# Minibinder variants against a Streptomyces DSBA oxidoreductase

The target is a DSBA oxidoreductase from Streptomyces, possibly a single domain of it. Its site is a largely helical surface where acidic side chains lie alongside a threonine, an isoleucine and an arginine. All structures and outcomes here are computed predictions, unverified by measurement.

Target sequence: MSEATGRTVVLDVWCDLQCPDCHRAESDLRALRERFGDRLEIRRRHFPLPGHRHAQAAAQAAEEAYAQGRGDAYWTALLERTAELRERGEPVLGEVARATGVDAEEIETALIDGRHLLAVDADQAEGQALGVRGTPSYVIAGQRLDGGASQDGLLERIGEIAQEELDRA

Starting binder, 83 residues: SARKRAMLQQFAAESKVILQQRAAAGLLFDVSSFDDGNNANNEQFIDFLKENFPDMYESPDFDRDLYRKMYRLFRRQAKDIQQ

Folding the sequences together gives this model.
Amino acid sequence: MSEATGRTVVLDVWCDLQCPDCHRAESDLRALRERFGDRLEIRRRHFPLPGHRHAQAAAQAAEEAYAQGRGDAYWTALLERTAELRERGEPVLGEVARATGVDAEEIETALIDGRHLLAVDADQAEGQALGVRGTPSYVIAGQRLDGGASQDGLLERIGEIAQEELDRA
Amino acid sequence: SARKRAMLQQFAAESKVILQQRAAAGLLFDVSSFDDGNNANNEQFIDFLKENFPDMYESPDFDRDLYRKMYRLFRRQAKDIQQ
């Protein structure tokens, strides 16, 4: 008889919301969620890169969207518009809010009072302590894998690690 | 505008200090009366504005949009500081 597992495996993904590689990674994350269902918890973590002028504000906006219960929709919709965010900045954050049912005025006031800054900084600091230097970067079962347009086999390798962890008893 | 953004930033910084001082003195707002929506007529907030920010309240830039954003900041700060 196969052994039943009630375990979940955690995949942490550090992303910059101005980063187009993070947008391309979203299809891989959907595939992993489809394969493992509730046995895999995918946690999106903030890693705004210093060269991306609007990434810090975008991260705080996403945190406000999570506080409103629509964070996943906001995150994925914002990643579809990384070029616009780079060029136009904060107005794009409001446009995505309105498109995803997030209160855009509350995002504006959240950026003004900085209420999410510490949460974003904590994610970034944790990623740095784990060796994250660029985005997307993945941590699963204590292993860090770096993503990007050139990393072939990343989805397969993450899936192998997840399966190995679920098979441990 | 840049002028309204600067007023919001100044309001956010100064109102936080005032609310902290009030809380330390036991002068608490009834946060159960705050709503999450568009209640621009909250009497506690209007009194707070008139007492502590009369120049902003009387500014020609003070319109319904600015009032609403200041209320959002005040509501969040009062809830966070008092709870």

Each mutant is built from the best design so far, called the reference, and compared with it. Replacements are always in the binder.

## p.Leu73Ile

Leu73, in helix 4, rests against target Thr109, Ile112 and Asp113. The mutant scores far above the starting design and becomes the reference. Ile73 keeps Thr109 and Asp113 but leaves Ile112, while binder Ala12 now meets Asp113 and binder Arg76 forms a salt bridge with target Glu64. Branching nearer the backbone may let the binder settle more snugly.

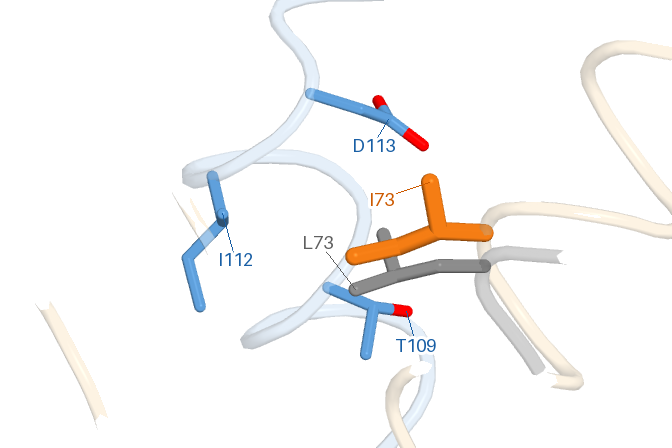
Replacement p.Leu73Ile, old side chain gray and new orange, with target Thr109, Ile112 and Asp113 in blue. The close-ups each come from a single predicted structure, whose polar contacts are dashed; the text goes by what most predictions agree on, which may be fewer bonds.

## p.Ala12Ile + p.Lys69Arg + p.Arg76Ile

Ala12, in helix 1, touches target Asp113. In helix 4, Lys69 pairs with target Glu108 and lies along Glu105 and Thr109, while Arg76 bridges to target Glu64 beside Arg115. Computed binding goes down sharply, and the reference stays. No reliable binding arrangement emerges, so the loss cannot be traced to any contact.

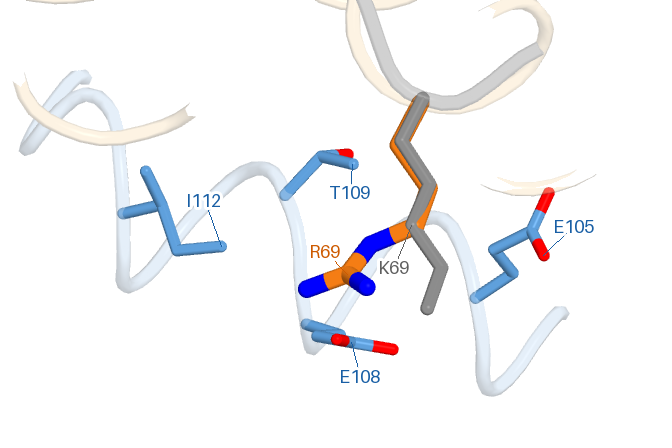
Replacement p.Lys69Arg, laid onto the reference pose, with target Glu105, Glu108, Thr109 and Ile112.

## p.Arg68Tyr

Arg68, in helix 4, leans on target Glu105 and forms a salt bridge with it. The mutant scores about level with the reference and is not kept. Tyr68 finds no lasting partner, and binder Lys69 also leaves Glu105, suggesting that these contacts contribute little.

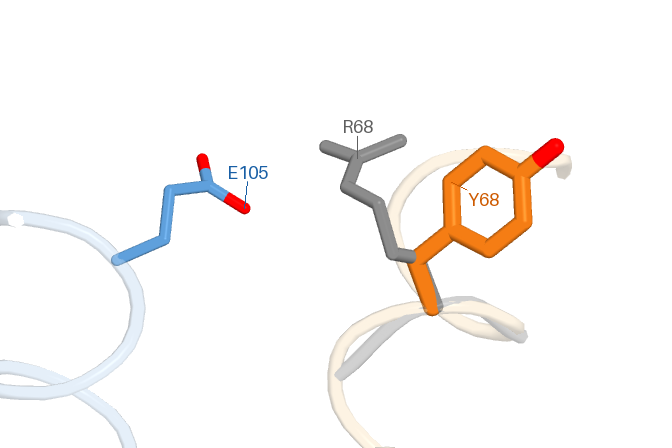
Replacement p.Arg68Tyr with target Glu105.

## p.Gln9Asp + p.Arg68His + p.Arg76Tyr

Gln9, in helix 1, grazes target Ile112, while Arg68 and Arg76 pair with target Glu105 and Glu64, respectively. The combination is computed to be strongly unfavorable and is dropped. The binder has no dependable placement. Adding an acid while removing two arginines may suit an acidic site poorly, though the individual effects are unresolved.

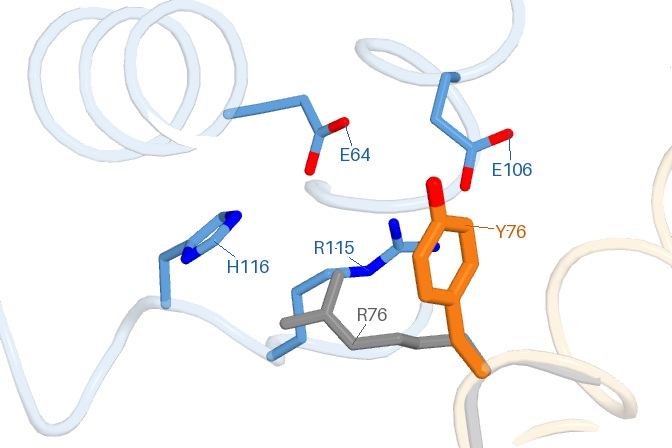
Replacement p.Arg76Tyr, laid onto the reference pose, with target Glu64, Glu106, Arg115 and His116.

## p.Leu8Ile + p.Arg68Val + p.Arg76Tyr

Leu8, in helix 1, makes a hydrophobic contact with target Ile112, and the two arginines bridge to target Glu105 and Glu64. These replacements are predicted to destabilize the complex greatly, leaving the reference unchanged. The docking is too uncertain to interpret. As in the previous mutant, both arginines are lost, which may be a shared cause.

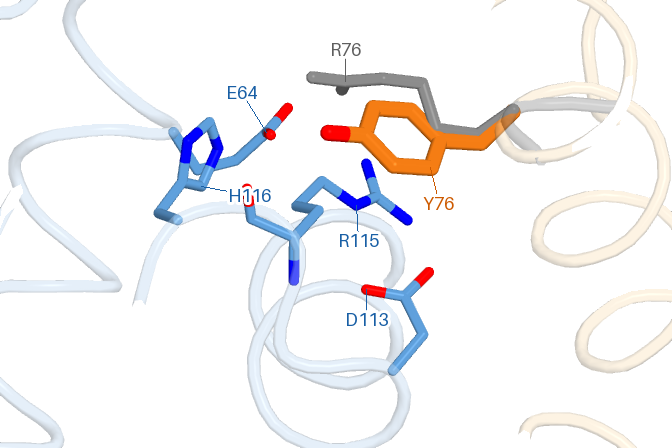
Replacement p.Arg76Tyr, overlaid on the reference pose, with target Glu64, Asp113, Arg115 and His116.

## p.Arg72Met

Arg72, in helix 4, forms salt bridges with target Asp103, Glu105 and Glu106 and lies against Thr109. Computed binding goes down, so arginine stays. Met72 touches Glu105, Glu106 and Thr109, and binder Lys69 loses Glu105. Methionine fills space here but probably cannot make up for the missing positive charge among these acids.

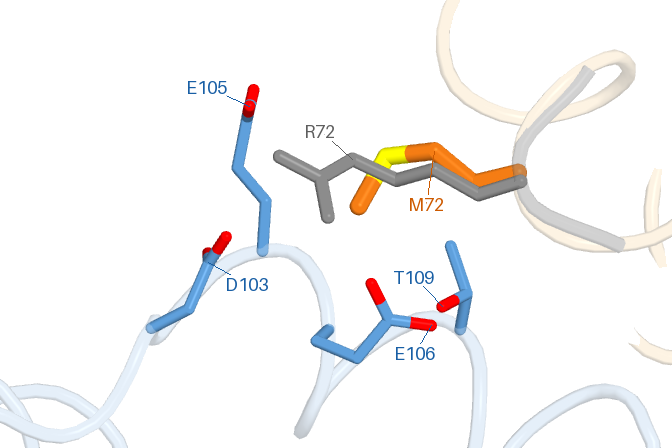
Replacement p.Arg72Met with target Asp103, Glu105, Glu106 and Thr109.

## p.Arg76His

Arg76 pairs with target Glu64 but also presses against target Arg115, another positive side chain. The replacement is predicted to boost binding and is carried forward. His76 keeps the Arg115 contact and gives up the salt bridge. Histidine is mostly uncharged, so relief of repulsion may outweigh that loss. Isoleucine and tyrosine also remove the charge, but their accompanying replacements prevent a fair comparison.

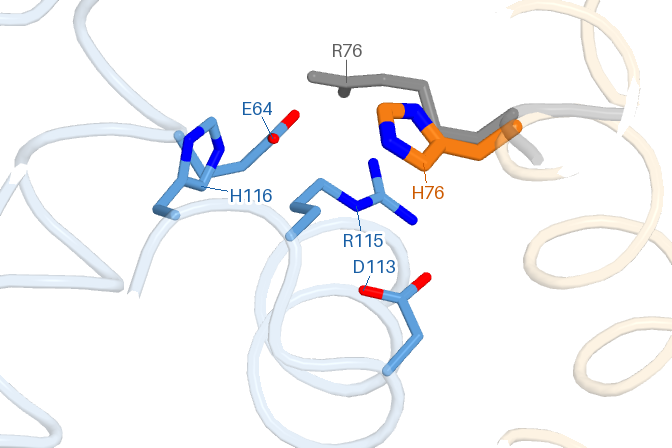
Replacement p.Arg76His with target Glu64, Asp113, Arg115 and His116.

## p.Ile73Tyr

Ile73 sits against target Thr109 and Asp113. The mutant scores far below the reference and is set aside. Its position on the target is uncertain, but a plausible explanation is that the aromatic ring is too bulky to fit between the helices.

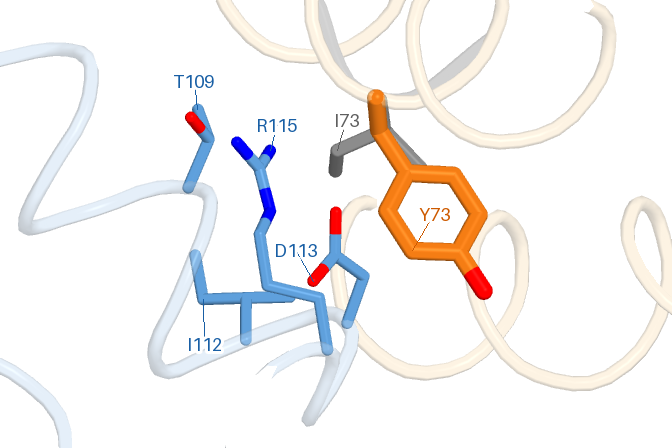
Replacement p.Ile73Tyr, laid onto the reference pose, with target Thr109, Ile112, Asp113 and Arg115.

## p.Ala2Glu + p.Arg5Leu + p.Gln9Lys

In helix 1, Ala2 has no regular partner, Arg5 pairs with target Glu90 and touches Ile112, and Gln9 brushes that same isoleucine. The set is predicted to diminish binding severely and is not adopted. No trustworthy complex results. Losing the charge that pairs with Glu90 may contribute, but that replacement is not tested alone.

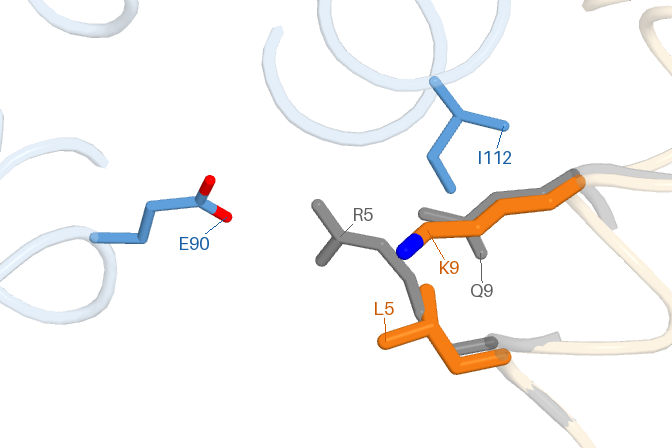
Replacements p.Arg5Leu + p.Gln9Lys, overlaid on the reference pose, with target Glu90 and Ile112.

## p.Ile73Met

Ile73 offers a branched hydrocarbon surface to target Thr109 and Asp113. Methionine is computed to be unfavorable, and isoleucine remains. Met73 keeps both contacts and reaches target Ile112, as the starting leucine does. Both score below isoleucine, so a compact shape seems to matter more than extra reach.

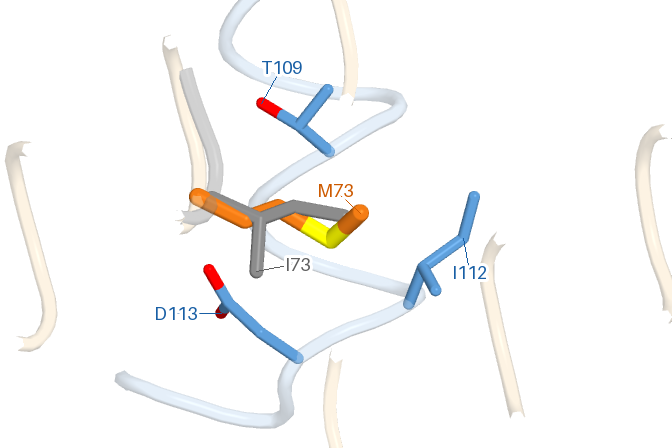
Replacement p.Ile73Met with target Thr109, Ile112 and Asp113.

## p.Arg72Asn

Arg72 engages the target's acidic cluster of Asp103, Glu105 and Glu106. The replacement is predicted to destabilize the complex strongly and is discarded. Asn72 hydrogen-bonds to Glu106 and touches target Thr109, while binder His76 gains a hydrogen bond to target Arg115. These bonds apparently cannot replace the salt bridges, consistent with the methionine result.

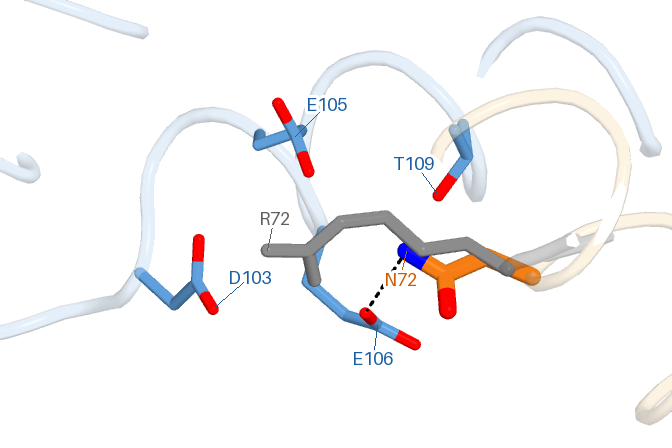
Replacement p.Arg72Asn with target Asp103, Glu105, Glu106 and Thr109.

## p.Arg5Lys + p.Ala12Val + p.Val17Glu

Along helix 1, Arg5 contacts target Glu90 and Ile112, Ala12 meets target Asp113, and Val17 has no lasting target contact. The mutant scores below the reference, which is retained. Val12 still meets Asp113, but neither Lys5 nor Glu17 engages the target steadily, and binder Asp65, Arg68 and Lys69 ease away from target Glu105. The lost Arg5 contacts or a shift of helix 4 could be responsible.

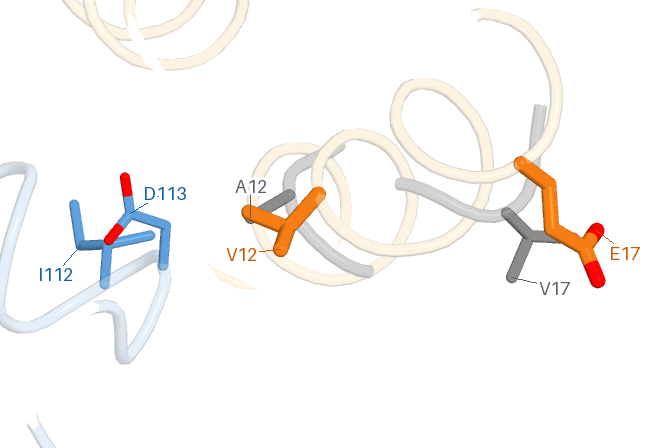
Replacements p.Ala12Val + p.Val17Glu with target Ile112 and Asp113.

## p.Asp65His + p.Arg68Tyr + p.His76Asp

In helix 4, Asp65 lies near the similarly charged target Glu105, Arg68 pairs with that glutamate, and His76 rests on target Arg115. Computed binding goes down steeply, and the reference holds. The binder cannot be placed with confidence. Since p.Arg68Tyr alone is about neutral in an earlier reference, the other replacements or their combination are likelier causes.

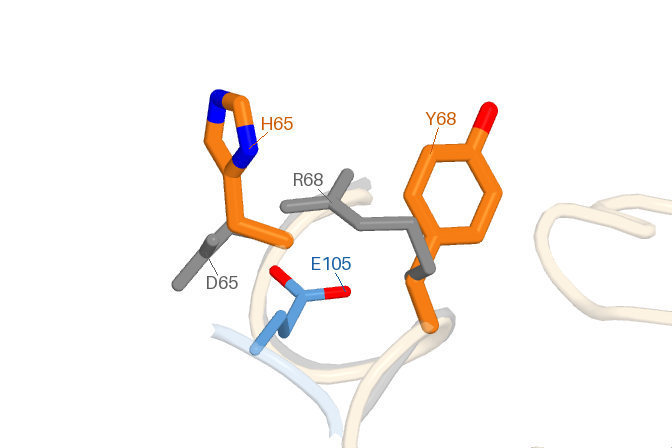
Replacements p.Asp65His + p.Arg68Tyr, laid onto the reference pose, with target Glu105.

## p.Ala23Arg + p.Gly37Pro + p.Tyr67Ala

Ala23 in helix 1, Gly37 in a loop and Tyr67 in helix 4 all lack persistent target contacts. Together the replacements are predicted to stabilize the complex, and the mutant becomes the reference. The new residues also stay off the interface, and binder Arg75 loses a salt bridge to target Glu106, so contacts do not explain the gain. A stiffer loop or added positive charge might help, but no single replacement can be credited.

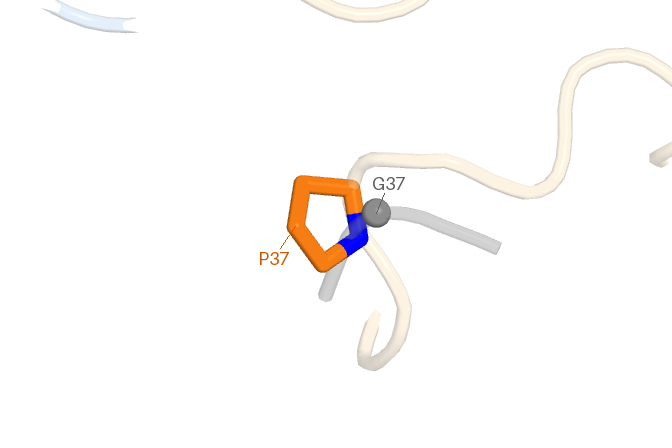
Replacement p.Gly37Pro, with no target residue near enough to draw.

## p.Ala12Arg

Ala12 places its methyl group against target Asp113. Arginine is computed to be highly unfavorable and is not kept. Arg12 touches Asp113 without forming a salt bridge, while binder Arg5, Lys69 and Ile73 lose their respective links to target Glu90, Glu105 and Thr109. The long side chain probably pushes the binder out of position.

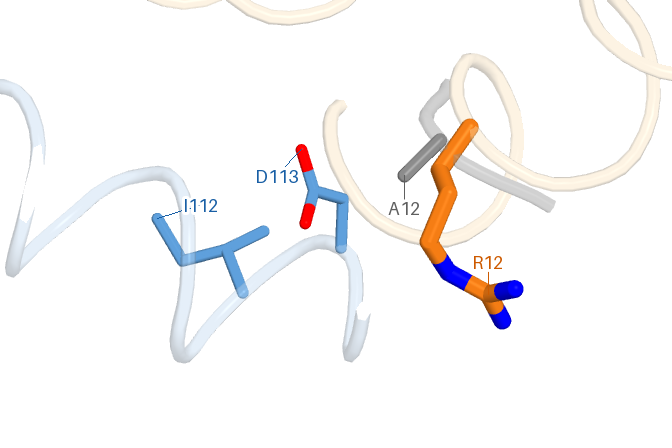
Replacement p.Ala12Arg with target Ile112 and Asp113.

## Final design: p.Ala23Arg + p.Gly37Pro + p.Tyr67Ala + p.Leu73Ile + p.Arg76His

The best design of the series scores far above the start and has a confidently predicted interface.

Final sequence: SARKRAMLQQFAAESKVILQQRRAAGLLFDVSSFDDPNNANNEQFIDFLKENFPDMYESPDFDRDLARKMYRIFRHQAKDIQQ

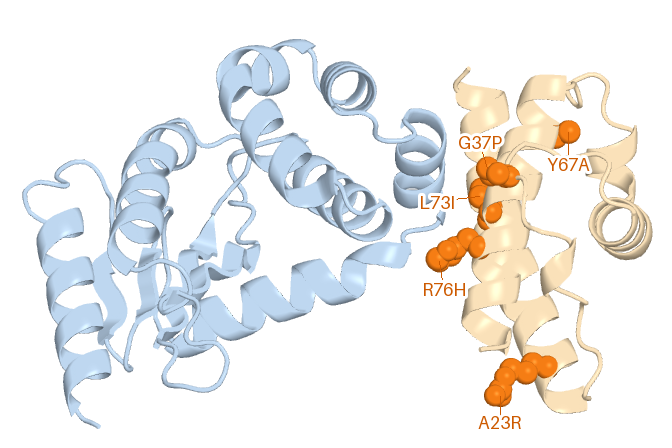
The whole final complex, target pale blue and binder pale orange, with side chains that differ from the start as orange spheres.

## What this target wants from a binder

The predictions favor an interface carried by helix 4. Binder Arg72 supplies a long, positive side chain to target Asp103, Glu105 and Glu106. Position 73 does best with compact, branched isoleucine against target Thr109 and Asp113, and position 76 prefers histidine to arginine beside target Arg115. Binder Lys69 pairs with target Glu108, though it is never varied alone, while the Arg68 salt bridge appears dispensable.

On helix 1, the favored design has a small Ala12 against target Asp113, a hydrophobic Leu8 against target Ile112, and Arg5 reaching target Glu90. Evidence for the last two comes only from combined replacements.

The predictions disfavor neutral side chains at 72, longer or aromatic ones at 73, and arginine at 12, even though it faces an acid. Every combination that alters several interface residues at once also scores below its reference.